# Nanobody variants against a Pseudomonadota transcriptional regulator

The target was a transcriptional regulator from Pseudomonadota.

Target sequence: MSLKKALKAVGGPSQLAGRIGVTAQAVCQWKKVPAGRVLAVERVSGVSRSDLRPDLYPPEIDRTRTGGVAL

Starting nanobody, numbered sequentially along the chain: QVQLQESGGGLVQAGGSLRLSCAASGSSFIFDLMGWYRQAPGKLRELVAAIDTGGISPYADSVKGRFTISRDNAKNTVYLQMNSLKAEDTAVYYCNAVYERNGIVTKYWGQGTQVTVSS

Predicted complex (target, then binder):
Amino acid sequence: MSLKKALKAVGGPSQLAGRIGVTAQAVCQWKKVPAGRVLAVERVSGVSRSDLRPDLYPPEIDRTRTGGVAL
Amino acid sequence: QVQLQESGGGLVQAGGSLRLSCAASGSSFIFDLMGWYRQAPGKLRELVAAIDTGGISPYADSVKGRFTISRDNAKNTVYLQMNSLKAEDTAVYYCNAVYERNGIVTKYWGQGTQVTVSS
Repeated sequence: MSLKKALKAVGGPSQLAGRIGVTAQAVCQWKKVPAGRVLAVERVSGVSRSDLRPDLYPPEIDRTRTGGVAL
Repeated sequence: QVQLQESGGGLVQAGGSLRLSCAASGSSFIFDLMGWYRQAPGKLRELVAAIDTGGISPYADSVKGRFTISRDNAKNTVYLQMNSLKAEDTAVYYCNAVYERNGIVTKYWGQGTQVTVSS
């Protein structure tokens, strides 16, 4: 779900792969952004770490107003 | 079995520095994410800094410019250099590490190390 947002923002799996230094084949197999790639995908796509992996970077109530403390 | 052990805490005067270390034992793999959290009395545990395998390191706004996180994958160790310490930095500091394989996430926590900043 949030992975699809990131792919759309950067122009597809090949574009994402090239920007973060992985293979396009790896990106095509992802169901969700891997734990070690979340921050890189956030940087290149603009999709927040909490949207990409809320299980690793939980949003708090105050973070929905922007500026909360990250995980 | 993986165990995280923090060290380097203690009592320090305001303006001083401390370096925290957290060594992982019982693991032959590299963690996807390592980080430091802190909890002051009467407050919720908060993220201080994290670092991924590529070295990208977000910080809490309250510590930016004063704290630096780093990791040494060969030693399975994460560090927190804390400079220009303030009374508000007084807390128990916890090491955290995250490993993900085949979609399964495992999170590990240290026991904590006390940091006390006196004025």

All structures and binding outcomes here were computed, not measured.

## CDR2 and the surface around target L39 and Y57

The first variant made two changes in the binder's CDR2, G54T and P58L, and its predicted affinity went up. The proline had rested against target L39 and R49. In a shifted pose, leucine kept those contacts and also reached target Y57, while T54 only grazed target R37. A longer hydrophobic side chain at 58 was the likelier source of the gain, though neither change was tested alone. Both were carried forward.

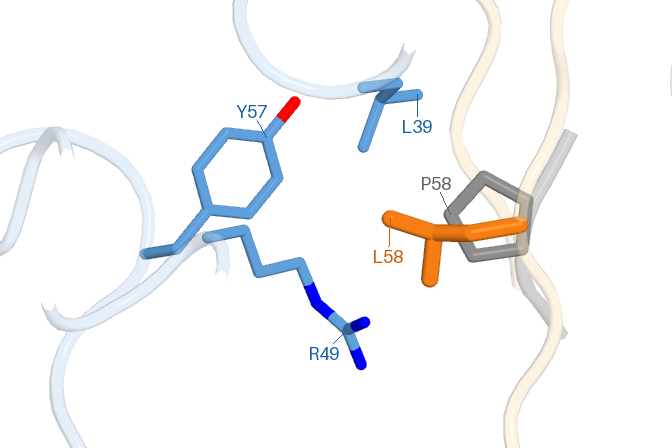
P58L beside target L39, R49 and Y57, with the old side chain in gray, the new one in orange and target residues in blue. Throughout, dashed lines are the polar contacts of just the one model drawn; only those that persist from model to model count as bonds in the text.

Next came L33Y in CDR1 and A50L in CDR2, and modelled binding moved upward relative to the best design so far. Binder L33 had lain against target Y57, whereas A50 had no steady partner. Now L50 took over Y57 and the new tyrosine settled on target A35. Binder D32 also gained contact with target G36, although L58 lost target L39. The two larger side chains probably covered this nonpolar surface more fully between them, and both were kept.

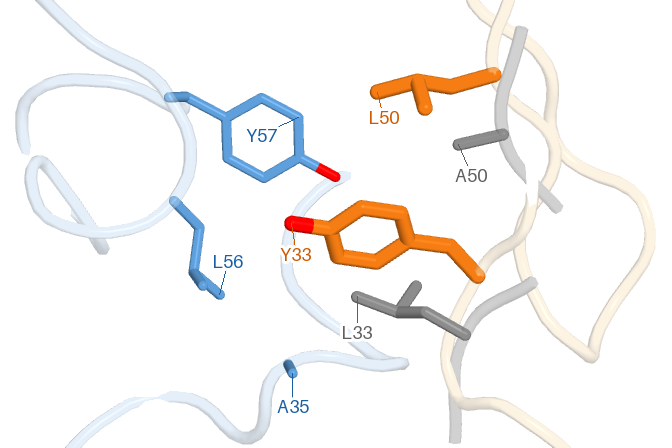
L33Y and A50L with target A35, L56 and Y57.

Predicted binding for the variant with Y33F, L50N and D52Y was far weaker than for the best design so far. It could not be placed reliably on the target, leaving only the old contacts to reason from. Asparagine put a polar amide where leucine had met target Y57, and phenylalanine removed the hydroxyl from the ring on target A35. The bulky tyrosine at 52 may also have crowded target G36, L39 and A40, which the aspartate had only brushed.

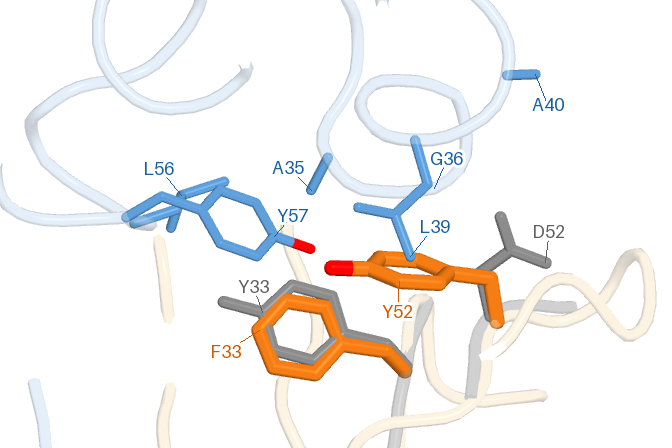
D52Y and Y33F laid onto the earlier design's pose, near target A35, G36, L39, A40 and Y57.

Combining L50V and L58R with G103I in CDR3 was predicted to be strongly unfavorable. Again no dependable pose emerged. Valine may have been too short to reach target Y57, and arginine at 58 would have brought a positive charge beside target R49, where leucine had packed. Binder G103 had hardly touched target K32, so the contacts said little about that change.

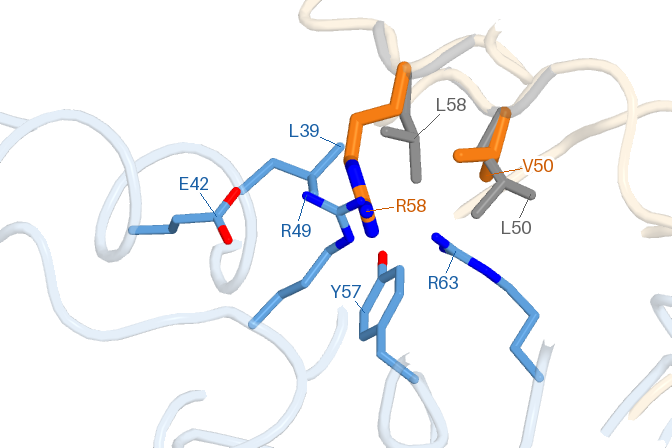
L58R and L50V superimposed on the earlier design's pose, with target L39, E42, R49, Y57 and R63.

With D52T and L58Y, predicted affinity went sharply down. Binder D52 had been only at the edge of contact with target G36, L39 and A40, while L58 had leaned on target R49. An aromatic ring may have fitted poorly in the leucine's place, but the complex was too uncertain to separate that from the loss of the aspartate. The best design so far still carried just L33Y, A50L, G54T and P58L.

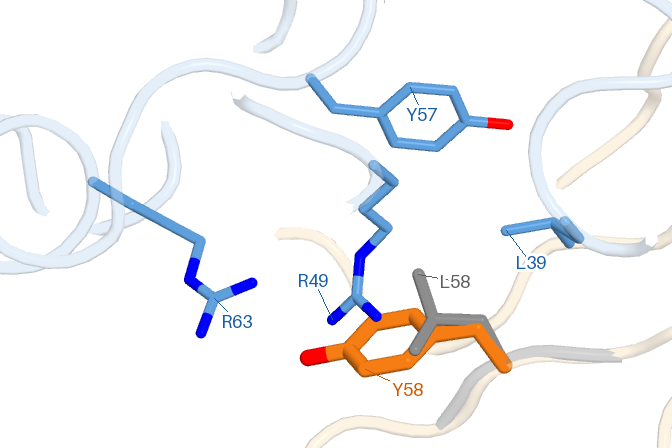
L58Y laid onto the earlier design's pose, among target L39, R49, Y57 and R63.

## CDR3, the framework and the target's C-terminal stretch

After S57N in CDR2 and G103N and K107R in CDR3, modelled binding moved a long way upward. In the preceding design, binder K107 had lain on the target's last residue, L71, and hydrogen-bonded to its backbone. Arginine instead bonded to the backbone of target L56 and packed against target I61. Binder N57 made a backbone hydrogen bond to target R43, where serine had made no steady contact, and N103 merely skimmed target K32, as glycine had.

The pose shifted too. Binder I56 let go of target R43, but framework Y37 now packed on target I61 and bonded to its backbone, and framework L44 met target G68. Arginine's broad guanidinium group suits backbone carbonyls, and it may have helped seat the target's C-terminal stretch against the framework, although its share could not be isolated. All three changes were carried forward.

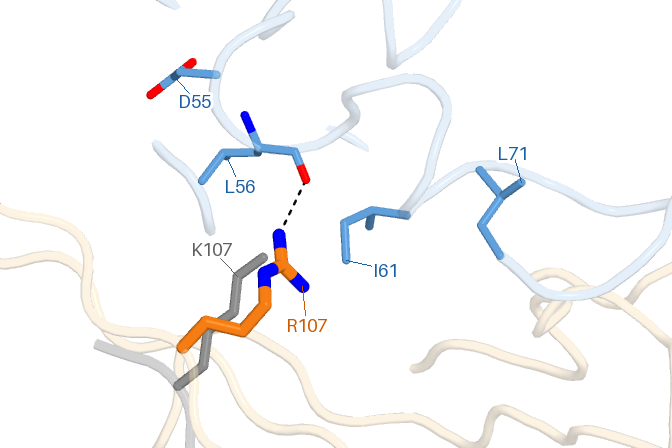
K107R with target D55, L56, I61 and L71.

## CDR1 and CDR2 across target A35 to R49

The Y33N and L58V variant was predicted to bind less strongly than the best design so far. In that design, binder Y33 lay on target A35 and Y57, and L58 on target L39 and R49. Asparagine traded the ring's packing for hydrogen bonds to the A35 backbone and to Y57, while valine only just reached target L39, E42 and R49. The new polar bonds apparently did not make up for the packing lost at the two positions.

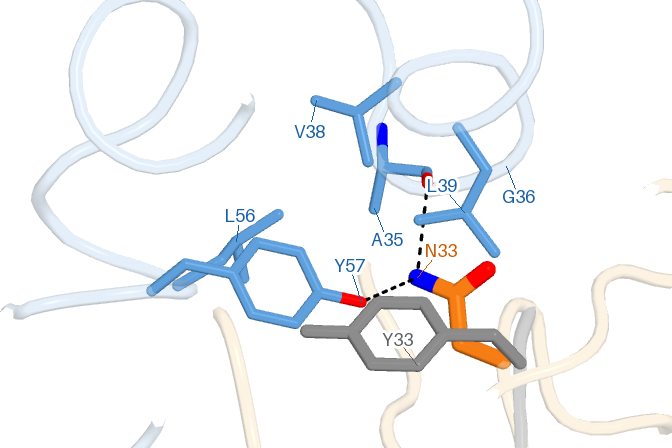
Y33N surrounded by target A35, G36, V38, L39, L56 and Y57.

The model judged L50F with L58G highly unfavorable for binding. It offered no trustworthy pose. Binder L50 had fitted against target L39 and Y57, with L58 alongside on L39 and R49, so both changes disturbed the same patch. Glycine removed one side chain entirely, and a rigid phenyl ring may have been the wrong shape to replace the other.

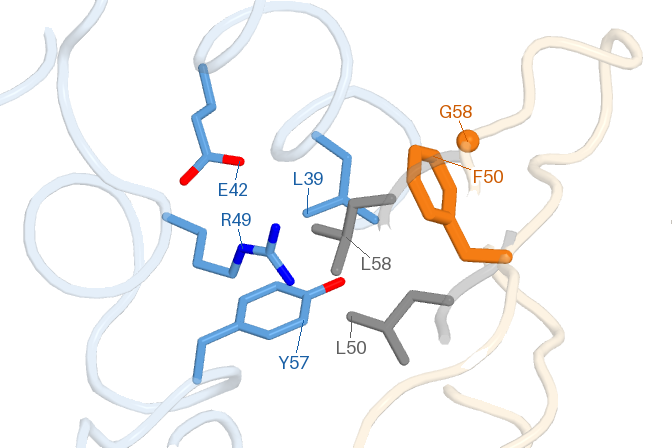
L50F and L58G with target L39, E42, R49 and Y57.

For D32E in CDR1 and I51T in CDR2, computed affinity dropped steeply. Binder D32 had touched target A35 and G36, but glutamate kept only A35, and threonine lost the isoleucine's faint contact with target L39. The pose moved, giving some new contacts, including binder V105 on target D55, but taking binder Y33 off A35 and breaking the bond from binder Y37 to target I61. Residue 51 usually points into the nanobody's core, so a polar side chain there may also have unsettled CDR2.

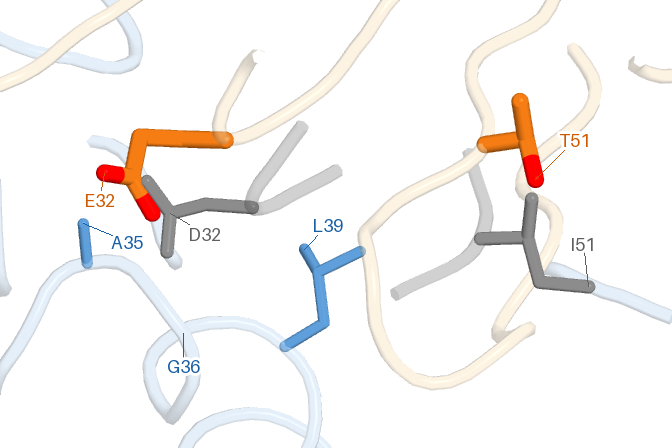
D32E and I51T near target A35, G36 and L39.

## The CDRs around target A35, R53 and L56

Modelled binding after I56Y, N57Y and E100I moved far below that of the best design so far. The variant had no convincing placement. In CDR3, E100 had formed a salt bridge with target R53, packed on target A35 and hydrogen-bonded to its backbone. It also lay near the like charge of target D55, but isoleucine could relieve that repulsion only by giving up the salt bridge. The two tyrosines added bulk where binder I56 had met target L39 and A40 and N57 had bonded to target R43, so either loop could have been responsible.

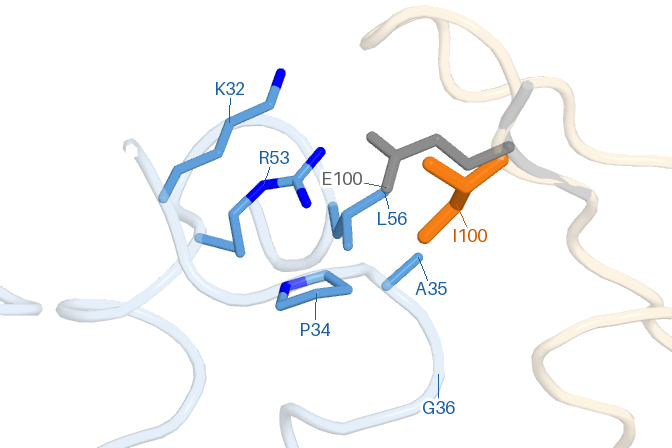
E100I laid onto the earlier design's pose, with target K32, P34, A35, G36, R53 and L56.

Expected binding strength for the L50S and E100Y variant was much lower than for the best design so far. Its position on the target was unresolved. Serine was presumably too small and polar to cover target L39 and Y57 as leucine had, and tyrosine had no negative charge to offer target R53. Either loss might have been enough.

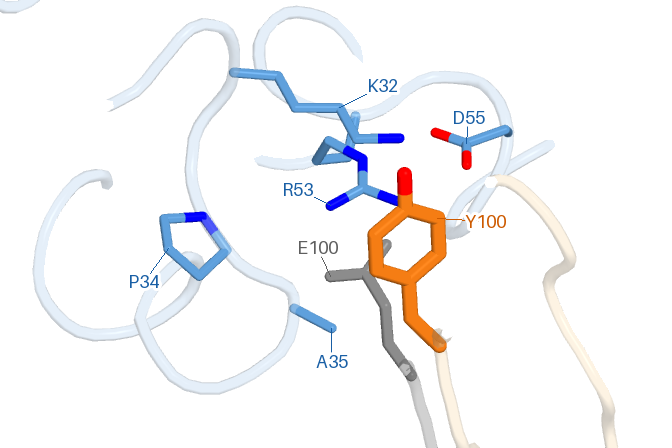
E100Y superimposed on the earlier design's pose, near target K32, P34, A35, R53 and D55.

Y33L and R107K, which restored two starting residues, were predicted to be very unfavorable. Leucine barely reached target A35 and Y57, where the tyrosine had packed. Lysine left target L56 and I61 to bond with the backbone of target D55 and lie on L71. As the pose shifted, binder Y37 moved from target I61 to V69, W109 picked up target L71, and L44 lost target R63. This supported the idea that R107 helped position the target's C-terminal stretch, though the loss of the ring at 33 could also have mattered.

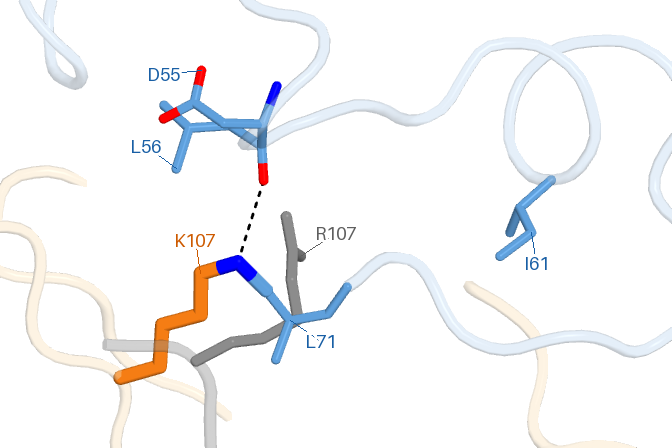
R107K with target D55, L56, I61 and L71.

Trimming two side chains, with I51V in CDR2 and V98A in CDR3, sent predicted affinity far down. Binder residue 51 lost its slight touch on target L39, and residue 98 only brushed target L56 before and after, so the direct contacts did not explain the size of the drop. Elsewhere, binder D32 lost target G36, Y33 lost target A35, and Y37 lost its bond to target I61. The two trimmed residues may have been supporting the binding surface from within the nanobody.

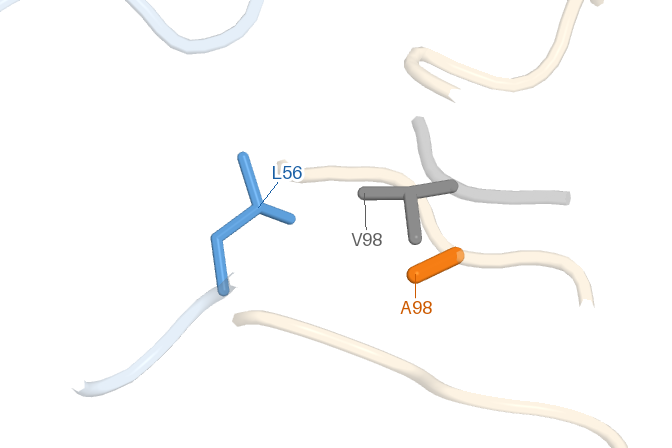
V98A beside target L56.

According to the model, Y33H with L58Y moved binding steeply downward. Histidine packed on target Y57 and hydrogen-bonded to it, but no longer covered target A35. Tyrosine at 58 kept target R49 and exchanged L39 for T64. In the framework, Y37 lost its bond to target I61, W109 lost its packing there, and E46 came away from target T66. As with asparagine at 33, a new hydrogen bond seemed insufficient in a variant that gave up nonpolar contacts.

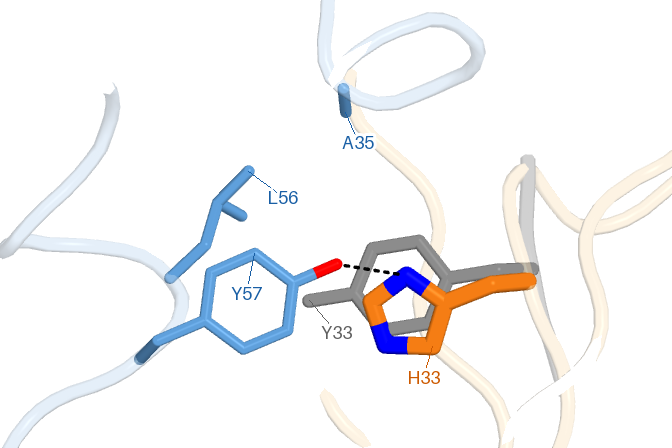
Y33H with target A35, L56 and Y57.

The variant carrying I56V, E100P and R107N was predicted to bind far more weakly than the best design so far. No reliable complex was obtained, but each change altered an established contact. Valine shortened the side chain on target L39 and A40, proline removed the charge facing target R53 and constrained the CDR3 backbone, and asparagine probably lacked the reach to span target L56 and I61.

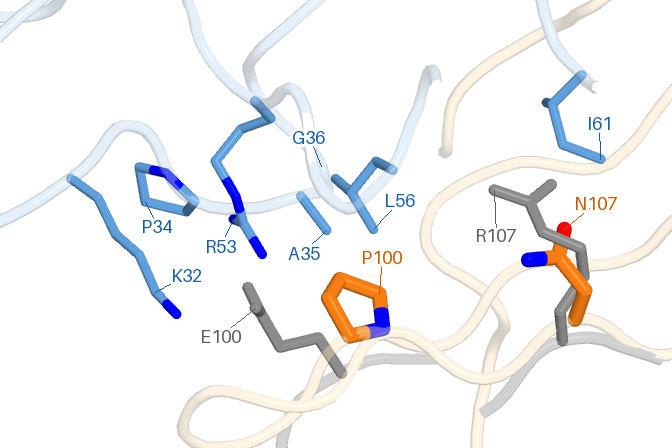
R107N and E100P laid onto the earlier design's pose, with target residues including A35, R53, L56 and I61.

Pairing E100D with N103L was computed to be strongly unfavorable. The local contacts did not account for this: aspartate kept the salt bridge to target R53 and the packing and backbone bond at target A35, and leucine packed on target K32, which asparagine had only grazed. However, the pose shifted, and binder Y33 lost target Y57, Y37 its bond to target I61, and L44 its contact with target R63. Perhaps the shorter acid held its partners only by drawing the nanobody out of position, or perhaps the new leucine contact did the pulling.

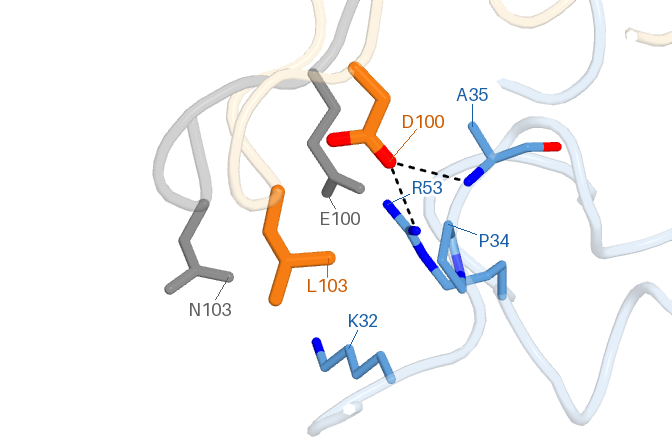
E100D and N103L with target K32, P34, A35 and R53.

## The interface as a whole

The best design overall was the sixth variant, which carried L33Y, A50L, G54T, S57N, P58L, G103N and K107R. It was predicted to bind far better than the starting nanobody, and its interface was modelled with confidence.

Final sequence: QVQLQESGGGLVQAGGSLRLSCAASGSSFIFDYMGWYRQAPGKLRELVALIDTTGINLYADSVKGRFTISRDNAKNTVYLQMNSLKAEDTAVYYCNAVYERNNIVTRYWGQGTQVTVSS

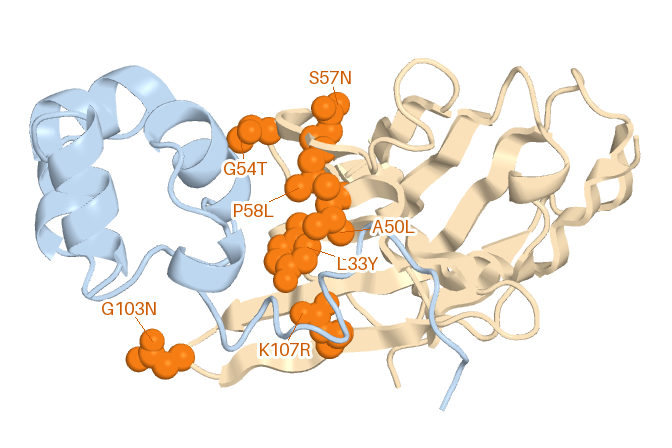
The whole final complex, with the target in pale blue, the binder in pale orange and side chains that differ from the start as orange spheres.

Because every variant combined changes, the preferences at single positions remained inferences. Over target L39, A40, R49 and Y57, the predictions favored medium-sized aliphatic side chains, supplied by binder L50, I56 and L58. Beside them they favored a tyrosine at 33 spanning target A35 and Y57, with D32 against target A35 and G36 and a backbone hydrogen bond linking N57 to target R43.

In CDR3 they favored glutamate at 100, for target R53 and the A35 backbone, and arginine at 107, for target I61 and the L56 backbone. That arrangement went with a framework surface, including binder Y37, residues 43 to 47 and W109, holding the target's stretch from I61 to A70. T54 and N103 came along with little direct contact.

The predictions disfavored variants that made the leucines at 50 and 58 smaller, polar, charged or aromatic, traded packing at 33 for hydrogen bonds, shortened or neutralized E100, or replaced R107. They also argued for leaving I51 and V98 intact, since even conservative changes at the margin of the interface came with lost contacts well away from the altered residues.